Substitutions in a nanobody directed at a DUF4252 domain-containing protein

The starting design is a 114-residue nanobody whose three CDR loops lie against a largely helical face of its target, a DUF4252 domain-containing protein from Candidatus Marinimicrobia. All structures and effects described here are computed, not measured.

Target: MKNKRLINLSILLLVLLFSNATQANEFAFFNNVQKVFRTQGLHVSYDHMKFVQEGEKRHFMLTLESRRTDIDRVMLVGFYASGIAIQRTNENVDGVNISLTISRKDDERILISAKTKDILSLLNKKISTNQFVSSKVSWY

Starting nanobody: DVQLQESGGGLVQAGGSLRLSCAASGSLSGFLTVGWWRQAPGKEREFVARILAGGLTYLADSVKGRFTISIDSAENTLALQMNRLKPEDTAVYYCFAALVDEYWGQGTQVTVSS

This is the structural model for those sequences.
Amino acid sequence: MKNKRLINLSILLLVLLFSNATQANEFAFFNNVQKVFRTQGLHVSYDHMKFVQEGEKRHFMLTLESRRTDIDRVMLVGFYASGIAIQRTNENVDGVNISLTISRKDDERILISAKTKDILSLLNKKISTNQFVSSKVSWY
Amino acid sequence: DVQLQESGGGLVQAGGSLRLSCAASGSLSGFLTVGWWRQAPGKEREFVARILAGGLTYLADSVKGRFTISIDSAENTLALQMNRLKPEDTAVYYCFAALVDEYWGQGTQVTVSS
Repeated sequence: MKNKRLINLSILLLVLLFSNATQANEFAFFNNVQKVFRTQGLHVSYDHMKFVQEGEKRHFMLTLESRRTDIDRVMLVGFYASGIAIQRTNENVDGVNISLTISRKDDERILISAKTKDILSLLNKKISTNQFVSSKVSWY
Repeated sequence: DVQLQESGGGLVQAGGSLRLSCAASGSLSGFLTVGWWRQAPGKEREFVARILAGGLTYLADSVKGRFTISIDSAENTLALQMNRLKPEDTAVYYCFAALVDEYWGQGTQVTVSS
């Protein structure tokens, strides 16, 4: 005769362990993003980073601020940081979305996306930065 | 681990020119940013110039039109051409390279006499 209390407690312990592991893995990912931002003299808070699941695809979302004259740098830092975090963690990420709020302009927001495979090709020097920006980045 | 070594510093009269060079023990193309910072006596270290991956260049307002930053990929060196130097440009100049980690050179002294 099975002990239903012991089985239920074991299930609860497994749920707690999975939750802690999931949260720790996300912190490792976000910490890697922050490390790259820091070396570039930029900062992104954990509140501005999240994963979004859309059907079978999982995206990493960054919310950033930029001056208009600095958009290209902030975008490249965002994609490089995301790519480094993907390489260093076990997170399944199909693409990266960046929401840029433009400083000194109310209501202006730029959405930028790229597929993980193209970001990794950039990091591995299989495509040039100009090819990445011109042909692999989507602007909305 | 990457080591950066600056050269080309020295004493120059105001209005003169100087070219700084930075040799790297690893490929400079592996970094997101390479550049130059400077520190004058009694002041905080300040940004001078940087190159992002893809060749985008950025210069501090105080040096725009006077300084040029470049990479020689064949020699794996970063250069800073400094023209129309002013006494205010007197500082220790540091080579900088970063992606996940930051790497700094030991610095080279630039002194501009009036």

Numbering is sequential along each chain, not by an antibody scheme. In CDR1, Leu32 lies against the target's Gln40, Val77 and Tyr80, while Ser29 and Thr33 hydrogen-bond to its Lys125 and Gln40, respectively. CDR2 covers the target's Asp72 and Arg73. CDR3 makes backbone hydrogen bonds with the target's Thr39 and Gln40 and reaches its Lys35, Ile84 and Arg88. Each step modifies the reference, meaning the best design so far.

Step 1. L32P/A53G replaces the leucine that meets the target's Gln40, Val77 and Tyr80, and a CDR2 alanine that grazes its Leu76, Tyr80 and Thr129. The predicted binding call is a large loss. The variant cannot be placed reliably. Both substitutions remove nonpolar surface and alter backbone flexibility, so either could be responsible.

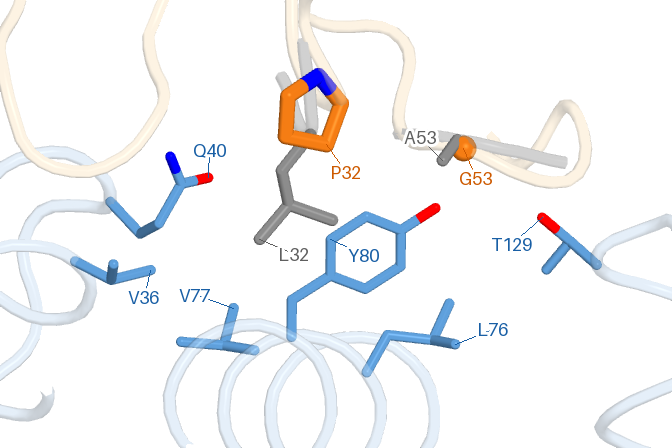
L32P/A53G laid onto the reference pose near target Gln40, Val77 and Tyr80, with old side chains gray, new ones orange and target residues blue. These views use one predicted model apiece and draw its polar contacts as dashes; the discussion ignores those that don't recur across predictions.

Step 2. L32I/D101W changes the same leucine and a CDR3 aspartate in marginal contact with the target's Thr39. It yields a binder predicted to grip far less firmly than the reference. No dependable complex emerges. Isoleucine remains hydrophobic but branches nearer the backbone, which may spoil the fit, although the bulky tryptophan is equally suspect.

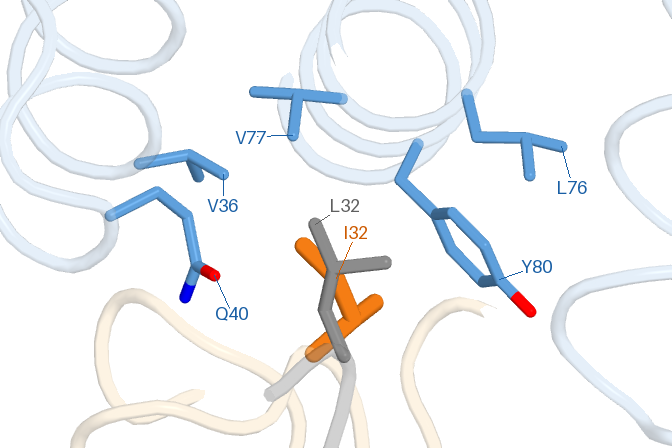
L32I beside target Gln40, Val77 and Tyr80.

Step 3. L32Y/Y58R pairs an aromatic ring at Leu32 with replacement of the CDR2 tyrosine resting on the target's Arg73. As a result, predicted affinity decreases sharply. The binding mode is unresolved. Tyrosine may be too large for the leucine's site, and Arg58 would bring positive charge toward Arg73.

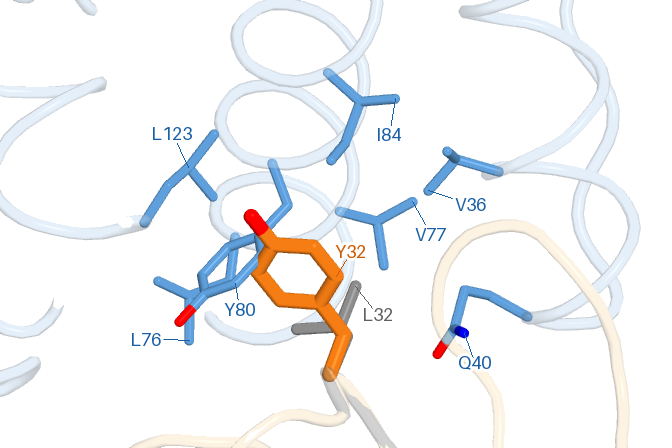
L32Y laid onto the reference pose near target Gln40, Val77 and Tyr80.

Step 4. R50N/L52R alters two CDR2 neighbors of the target's Arg73: Arg50, whose like charge lies close by, and Leu52, which touches it. Modelled affinity, relative to the reference, decreases greatly. With no trustworthy pose, one can only infer that any relief at position 50 is outweighed by turning a nonpolar contact into another positive charge.

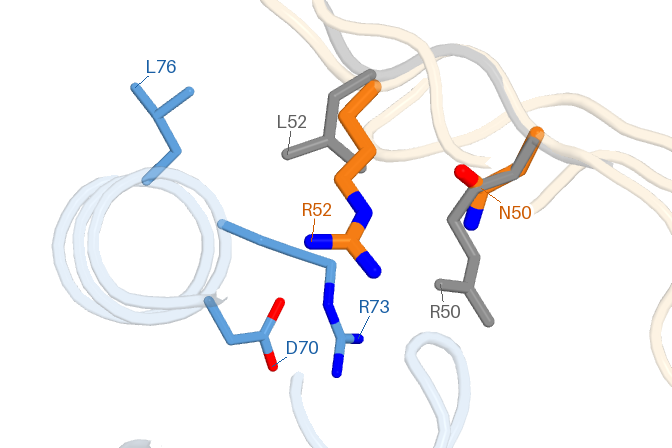
R50N/L52R laid onto the reference pose near target Asp70, Arg73 and Leu76.

Step 5. G55E adds a side chain at a CDR2 position without steady target contact. The predicted binding call is a gain, and the variant becomes the reference. Glu55 lies against the target's Thr129 and hydrogen-bonds to Asn130 and to the backbone of both. The binder's Ala53 also settles onto Thr129 with a backbone hydrogen bond, while Ser29 loses its bond to the target's Lys125. Anchoring CDR2 at this polar edge probably more than repays that loss.

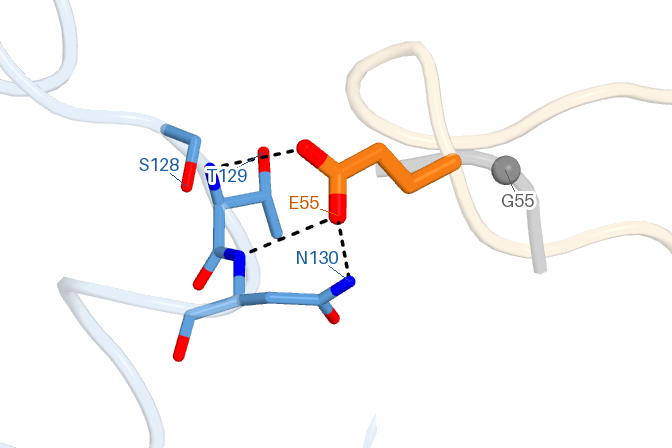
G55E beside target Ser128, Thr129 and Asn130.

Step 6. F96Y adds a hydroxyl to a CDR3 phenylalanine that brushes the target's Thr39. The resulting binder is expected to grip about as firmly as the reference, and it is not retained. Tyr96 hydrogen-bonds to the Thr39 backbone, but the binder loses the Ala98 bond to the target's Gln40 and the Glu102 contact with Thr39. The exchanges appear to cancel.

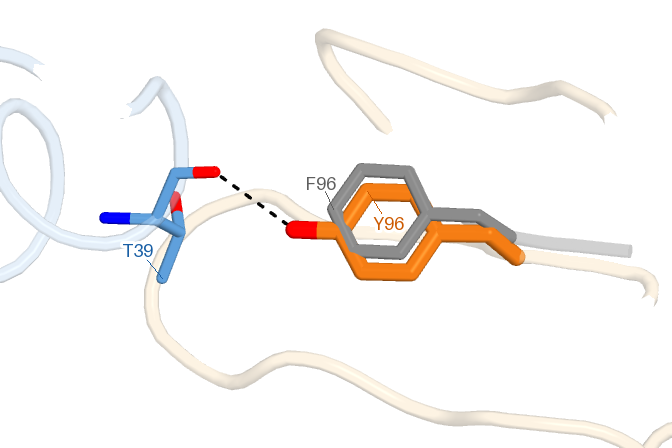
F96Y beside target Thr39.

Step 7. L32F/A53K enlarges both Leu32, against the target's Val77 and Tyr80, and Ala53, now against its Tyr80 and Thr129. As a result, computed affinity falls steeply. No credible arrangement is found. The two positions flank the same target tyrosine, and there may be too little room for a ring, a long charged chain or both.

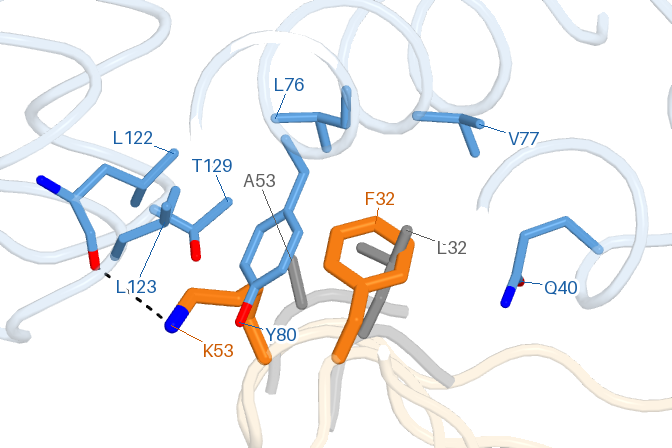
L32F/A53K near target Val77, Tyr80 and Thr129.

Step 8. A53K/L56F combines that lysine with a ring in place of Leu56, which lightly contacts the target's Asp72 and Leu76. Predicted affinity is much lower than that of the reference. The complex is again uncertain. The recurrence of Lys53 suggests that the site beside the target's Thr129 suits a small residue, though lysine is never tested alone.

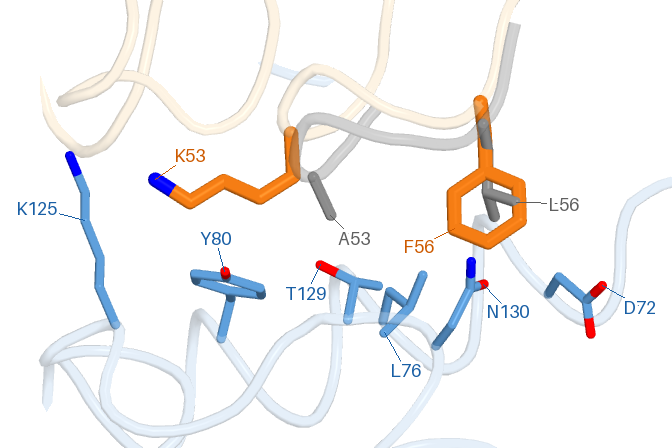
A53K/L56F near target Asp72, Leu76, Tyr80 and Thr129.

Step 9. T57I/A98G changes a CDR2 threonine with no steady target contact and a CDR3 alanine whose backbone hydrogen-bonds to the target's Gln40. The computed call is a gain in binding, and both substitutions are carried forward. Ile57 remains out of steady contact, and Gly98 keeps the bond, so the contacts do not explain the improvement. Glycine might ease the loop's approach, or isoleucine might stabilize its own strand.

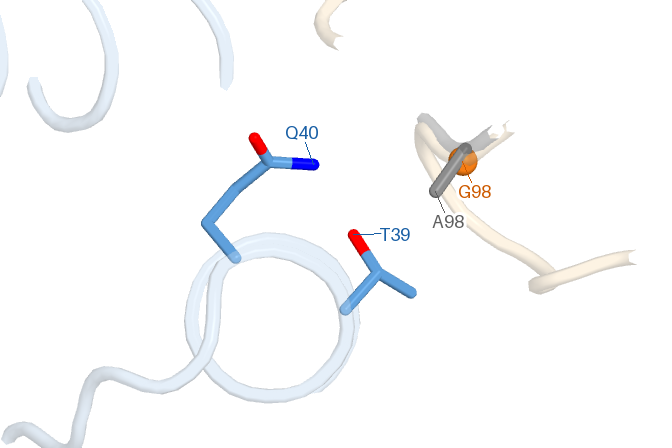
A98G beside target Thr39 and Gln40.

Step 10. L52A/L56I shortens Leu52, which now contacts the target's Arg73 and Leu76, and reshapes Leu56, at the margin of its Asp72 and Leu76. This yields a binder with a far weaker predicted grip. Its position on the target is unreliable. Together the changes may strip too much nonpolar cover from this helix.

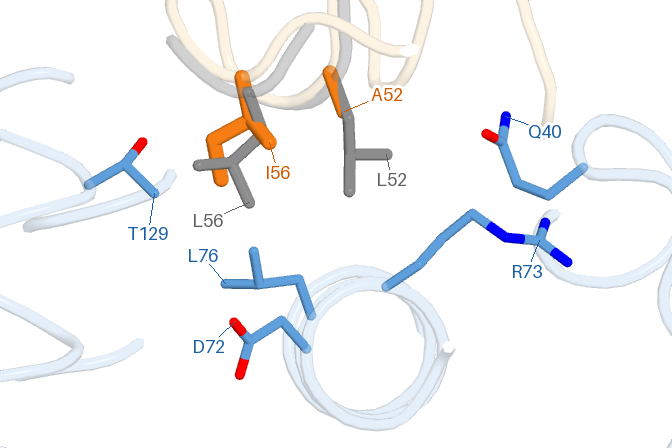
L52A/L56I laid onto the reference pose near target Asp72, Arg73 and Leu76.

Step 11. L32P/L52V puts proline at the leucine facing the target's Val77 and Tyr80, and valine at the one facing its Arg73 and Leu76. As a result, modelled affinity decreases severely. No convincing pose remains. Proline, which restricts the backbone and also features in step 1, is the likelier cause.

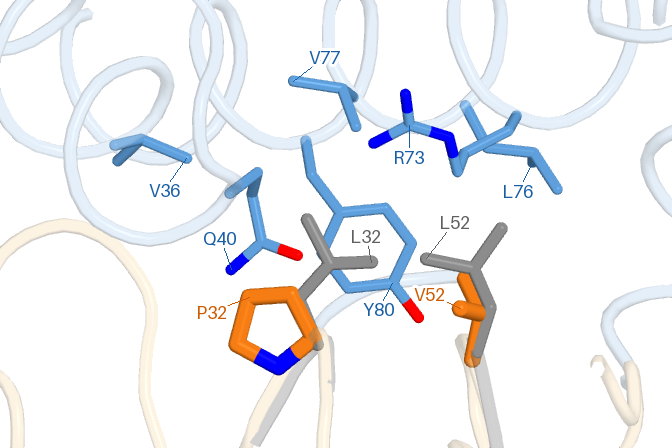
L32P/L52V laid onto the reference pose near target Arg73, Leu76, Val77 and Tyr80.

Step 12. G98P/L99I alters consecutive CDR3 residues. Gly98 bonds through its backbone to the target's Gln40, while Leu99 does so to Thr39 and rests against the target's Val36 and Ile84. Expected affinity drops far below that of the reference. The placement is doubtful. Proline lacks an amide hydrogen and isoleucine constrains the chain, so either might disturb this backbone pairing.

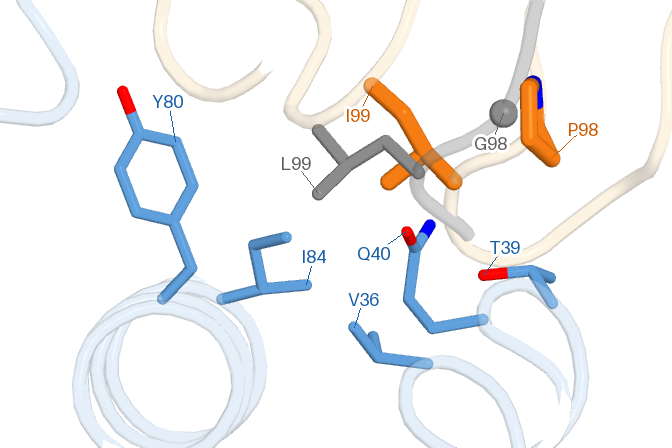
G98P/L99I near target Val36, Thr39, Gln40 and Ile84.

Step 13. F96V removes the ring that skims the target's Thr39. The predicted binding call is a loss. Val96 makes no steady contact, and the binder gives up both the Gly98 bond to the target's Gln40 and the Glu102 contact with Thr39. Tyrosine incurs the same losses but supplies a hydrogen bond, whereas valine apparently offers nothing in return.

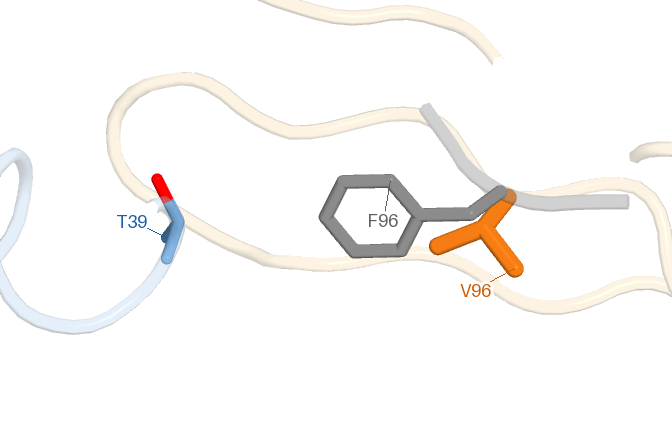
F96V beside target Thr39.

Step 14. E55K/G98A reverses the charge of the glutamate bonded to the target's Thr129 and Asn130, and restores alanine at the glycine bonded to its Gln40. The binder is predicted to grip less firmly. Lys55 touches Thr129 and Asn130 without hydrogen bonds, and Ala98 only grazes Thr39 and Gln40. The binder's Ala53 loses packing against Thr129, although Leu56 gains contact with the target's Asp72. Weaker anchoring of either loop could account for the decline.

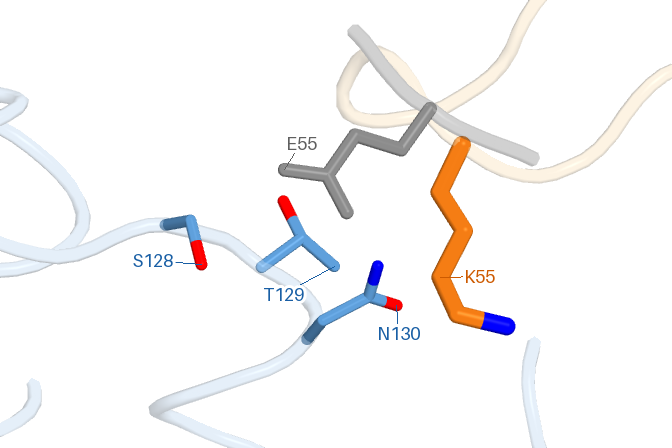
E55K beside target Ser128, Thr129 and Asn130.

Step 15. L32R/Y58R places arginines at Leu32, against the target's Gln40, Val77 and Tyr80, and at Tyr58, now only lightly touching its Asp72 and Arg73. As a result, predicted affinity decreases drastically. The binder finds no well-defined position. One charge would enter a largely nonpolar site and the other would approach Arg73, both plausibly unfavorable.

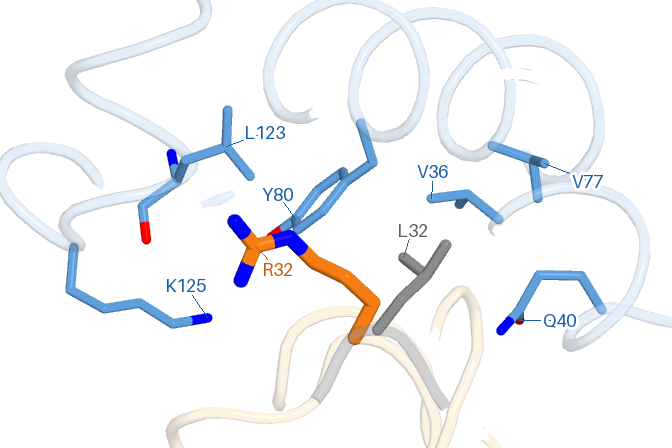
L32R laid onto the reference pose near target Gln40, Val77 and Tyr80.

Step 16. G98D adds a carboxylate to the glycine whose backbone bonds to the target's Gln40. Computed affinity, compared with the reference, decreases greatly. Asp98 touches the target's Thr39 and hydrogen-bonds to Gln40, and Ser29 meets the target's Lys125. However, the binder's Leu32, Leu52 and Leu99 lose contact with the target's Val77, Leu76 and Val36, respectively. The new side chain seems to wedge the surfaces apart, sacrificing hydrophobic packing in all three loops.

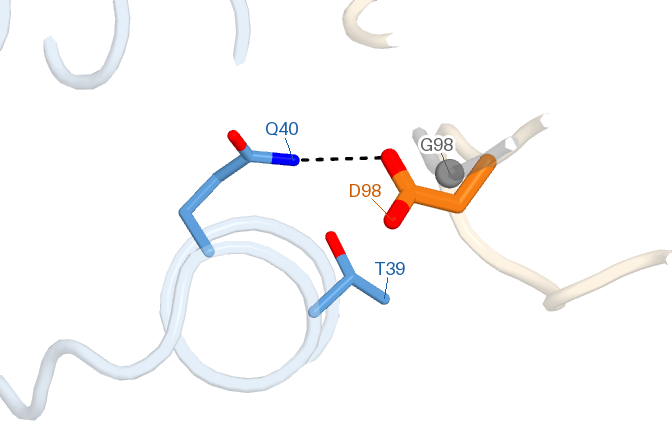
G98D beside target Thr39 and Gln40.

Step 17. L52V/E55S shortens the leucine on the target's Arg73 and Leu76 and the glutamate bonded to its Thr129 and Asn130. The predicted binding call is a gain, and this variant becomes the reference. Val52 retains only Arg73, and Ser55 has just faint contact with its partners. In exchange, the binder's Arg50 rests against Arg73, Tyr58 hydrogen-bonds to the Arg73 backbone, and Leu56 engages the target's Asp72. Smaller side chains may let CDR2 sit closer to this helix, though neither substitution can be credited alone. Valine is evidently tolerated here, and the glutamate's bonds are dispensable.

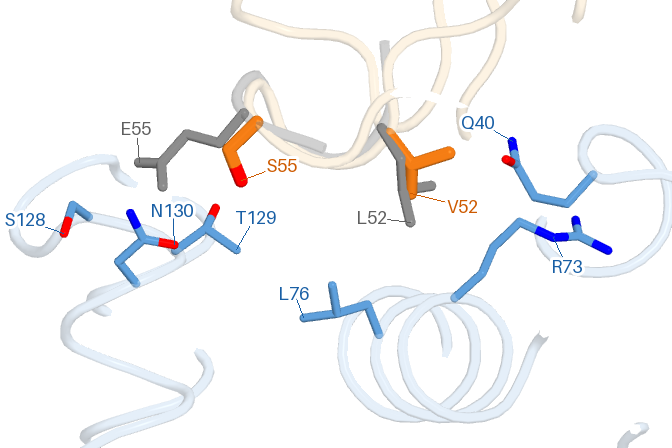
L52V/E55S near target Arg73, Leu76, Thr129 and Asn130.

Step 18. L99S replaces the leucine that contacts the target's Val36 and Ile84 and bonds through its backbone to Thr39. It yields a binder expected to grip far less firmly, and the reference stands. No reliable complex is obtained. Serine could in principle keep the backbone bond, so the loss of the hydrophobic side chain is the probable cause.

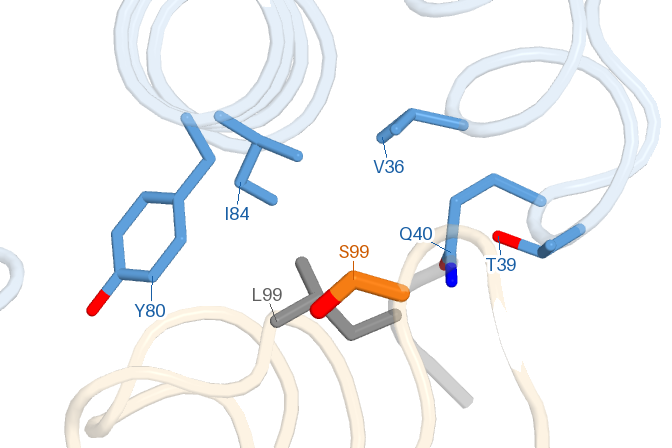
L99S near target Val36, Thr39 and Ile84.

The best design is that of step 17. It differs from the start by L52V/G55S/T57I/A98G and is predicted to bind far better, with a confidently modelled interface.

Final nanobody: DVQLQESGGGLVQAGGSLRLSCAASGSLSGFLTVGWWRQAPGKEREFVARIVAGSLIYLADSVKGRFTISIDSAENTLALQMNRLKPEDTAVYYCFAGLVDEYWGQGTQVTVSS

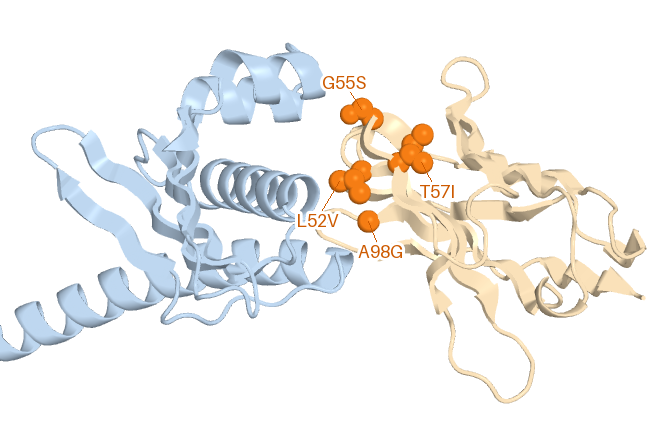
The final complex, with the target pale blue, the binder pale orange and side chains that differ from the start as orange spheres.

The predictions favor a binder that covers the target's nonpolar helical surface with leucines: Leu99 against Val36 and Ile84, and Leu32 against Val77 and Tyr80. The case for Leu99 includes a single substitution, whereas every replacement of Leu32 fares badly but always accompanies another change. The target's Thr39 and Gln40 are best met by hydrogen bonds from the binder's Thr33 and CDR3 backbone, with glycine at 98 and an aromatic ring at 96, while Val100 covers the target's Lys35, Ile84 and Arg88.

In CDR2, the predictions favor compact residues, namely Val52, Ala53 and Ser55, with Leu56 and Tyr58 lying along the target's Asp72, Arg73 and Leu76. Glutamate is also useful at 55. They argue against aspartate at 98 and serine at 99 and, on the weaker evidence of paired substitutions, against proline at 32 or 98, bulk at 32 or 53, and added positive charge near the target's Arg73 or Thr129. A new hydrogen bond appears worthwhile only when the surrounding hydrophobic packing survives it.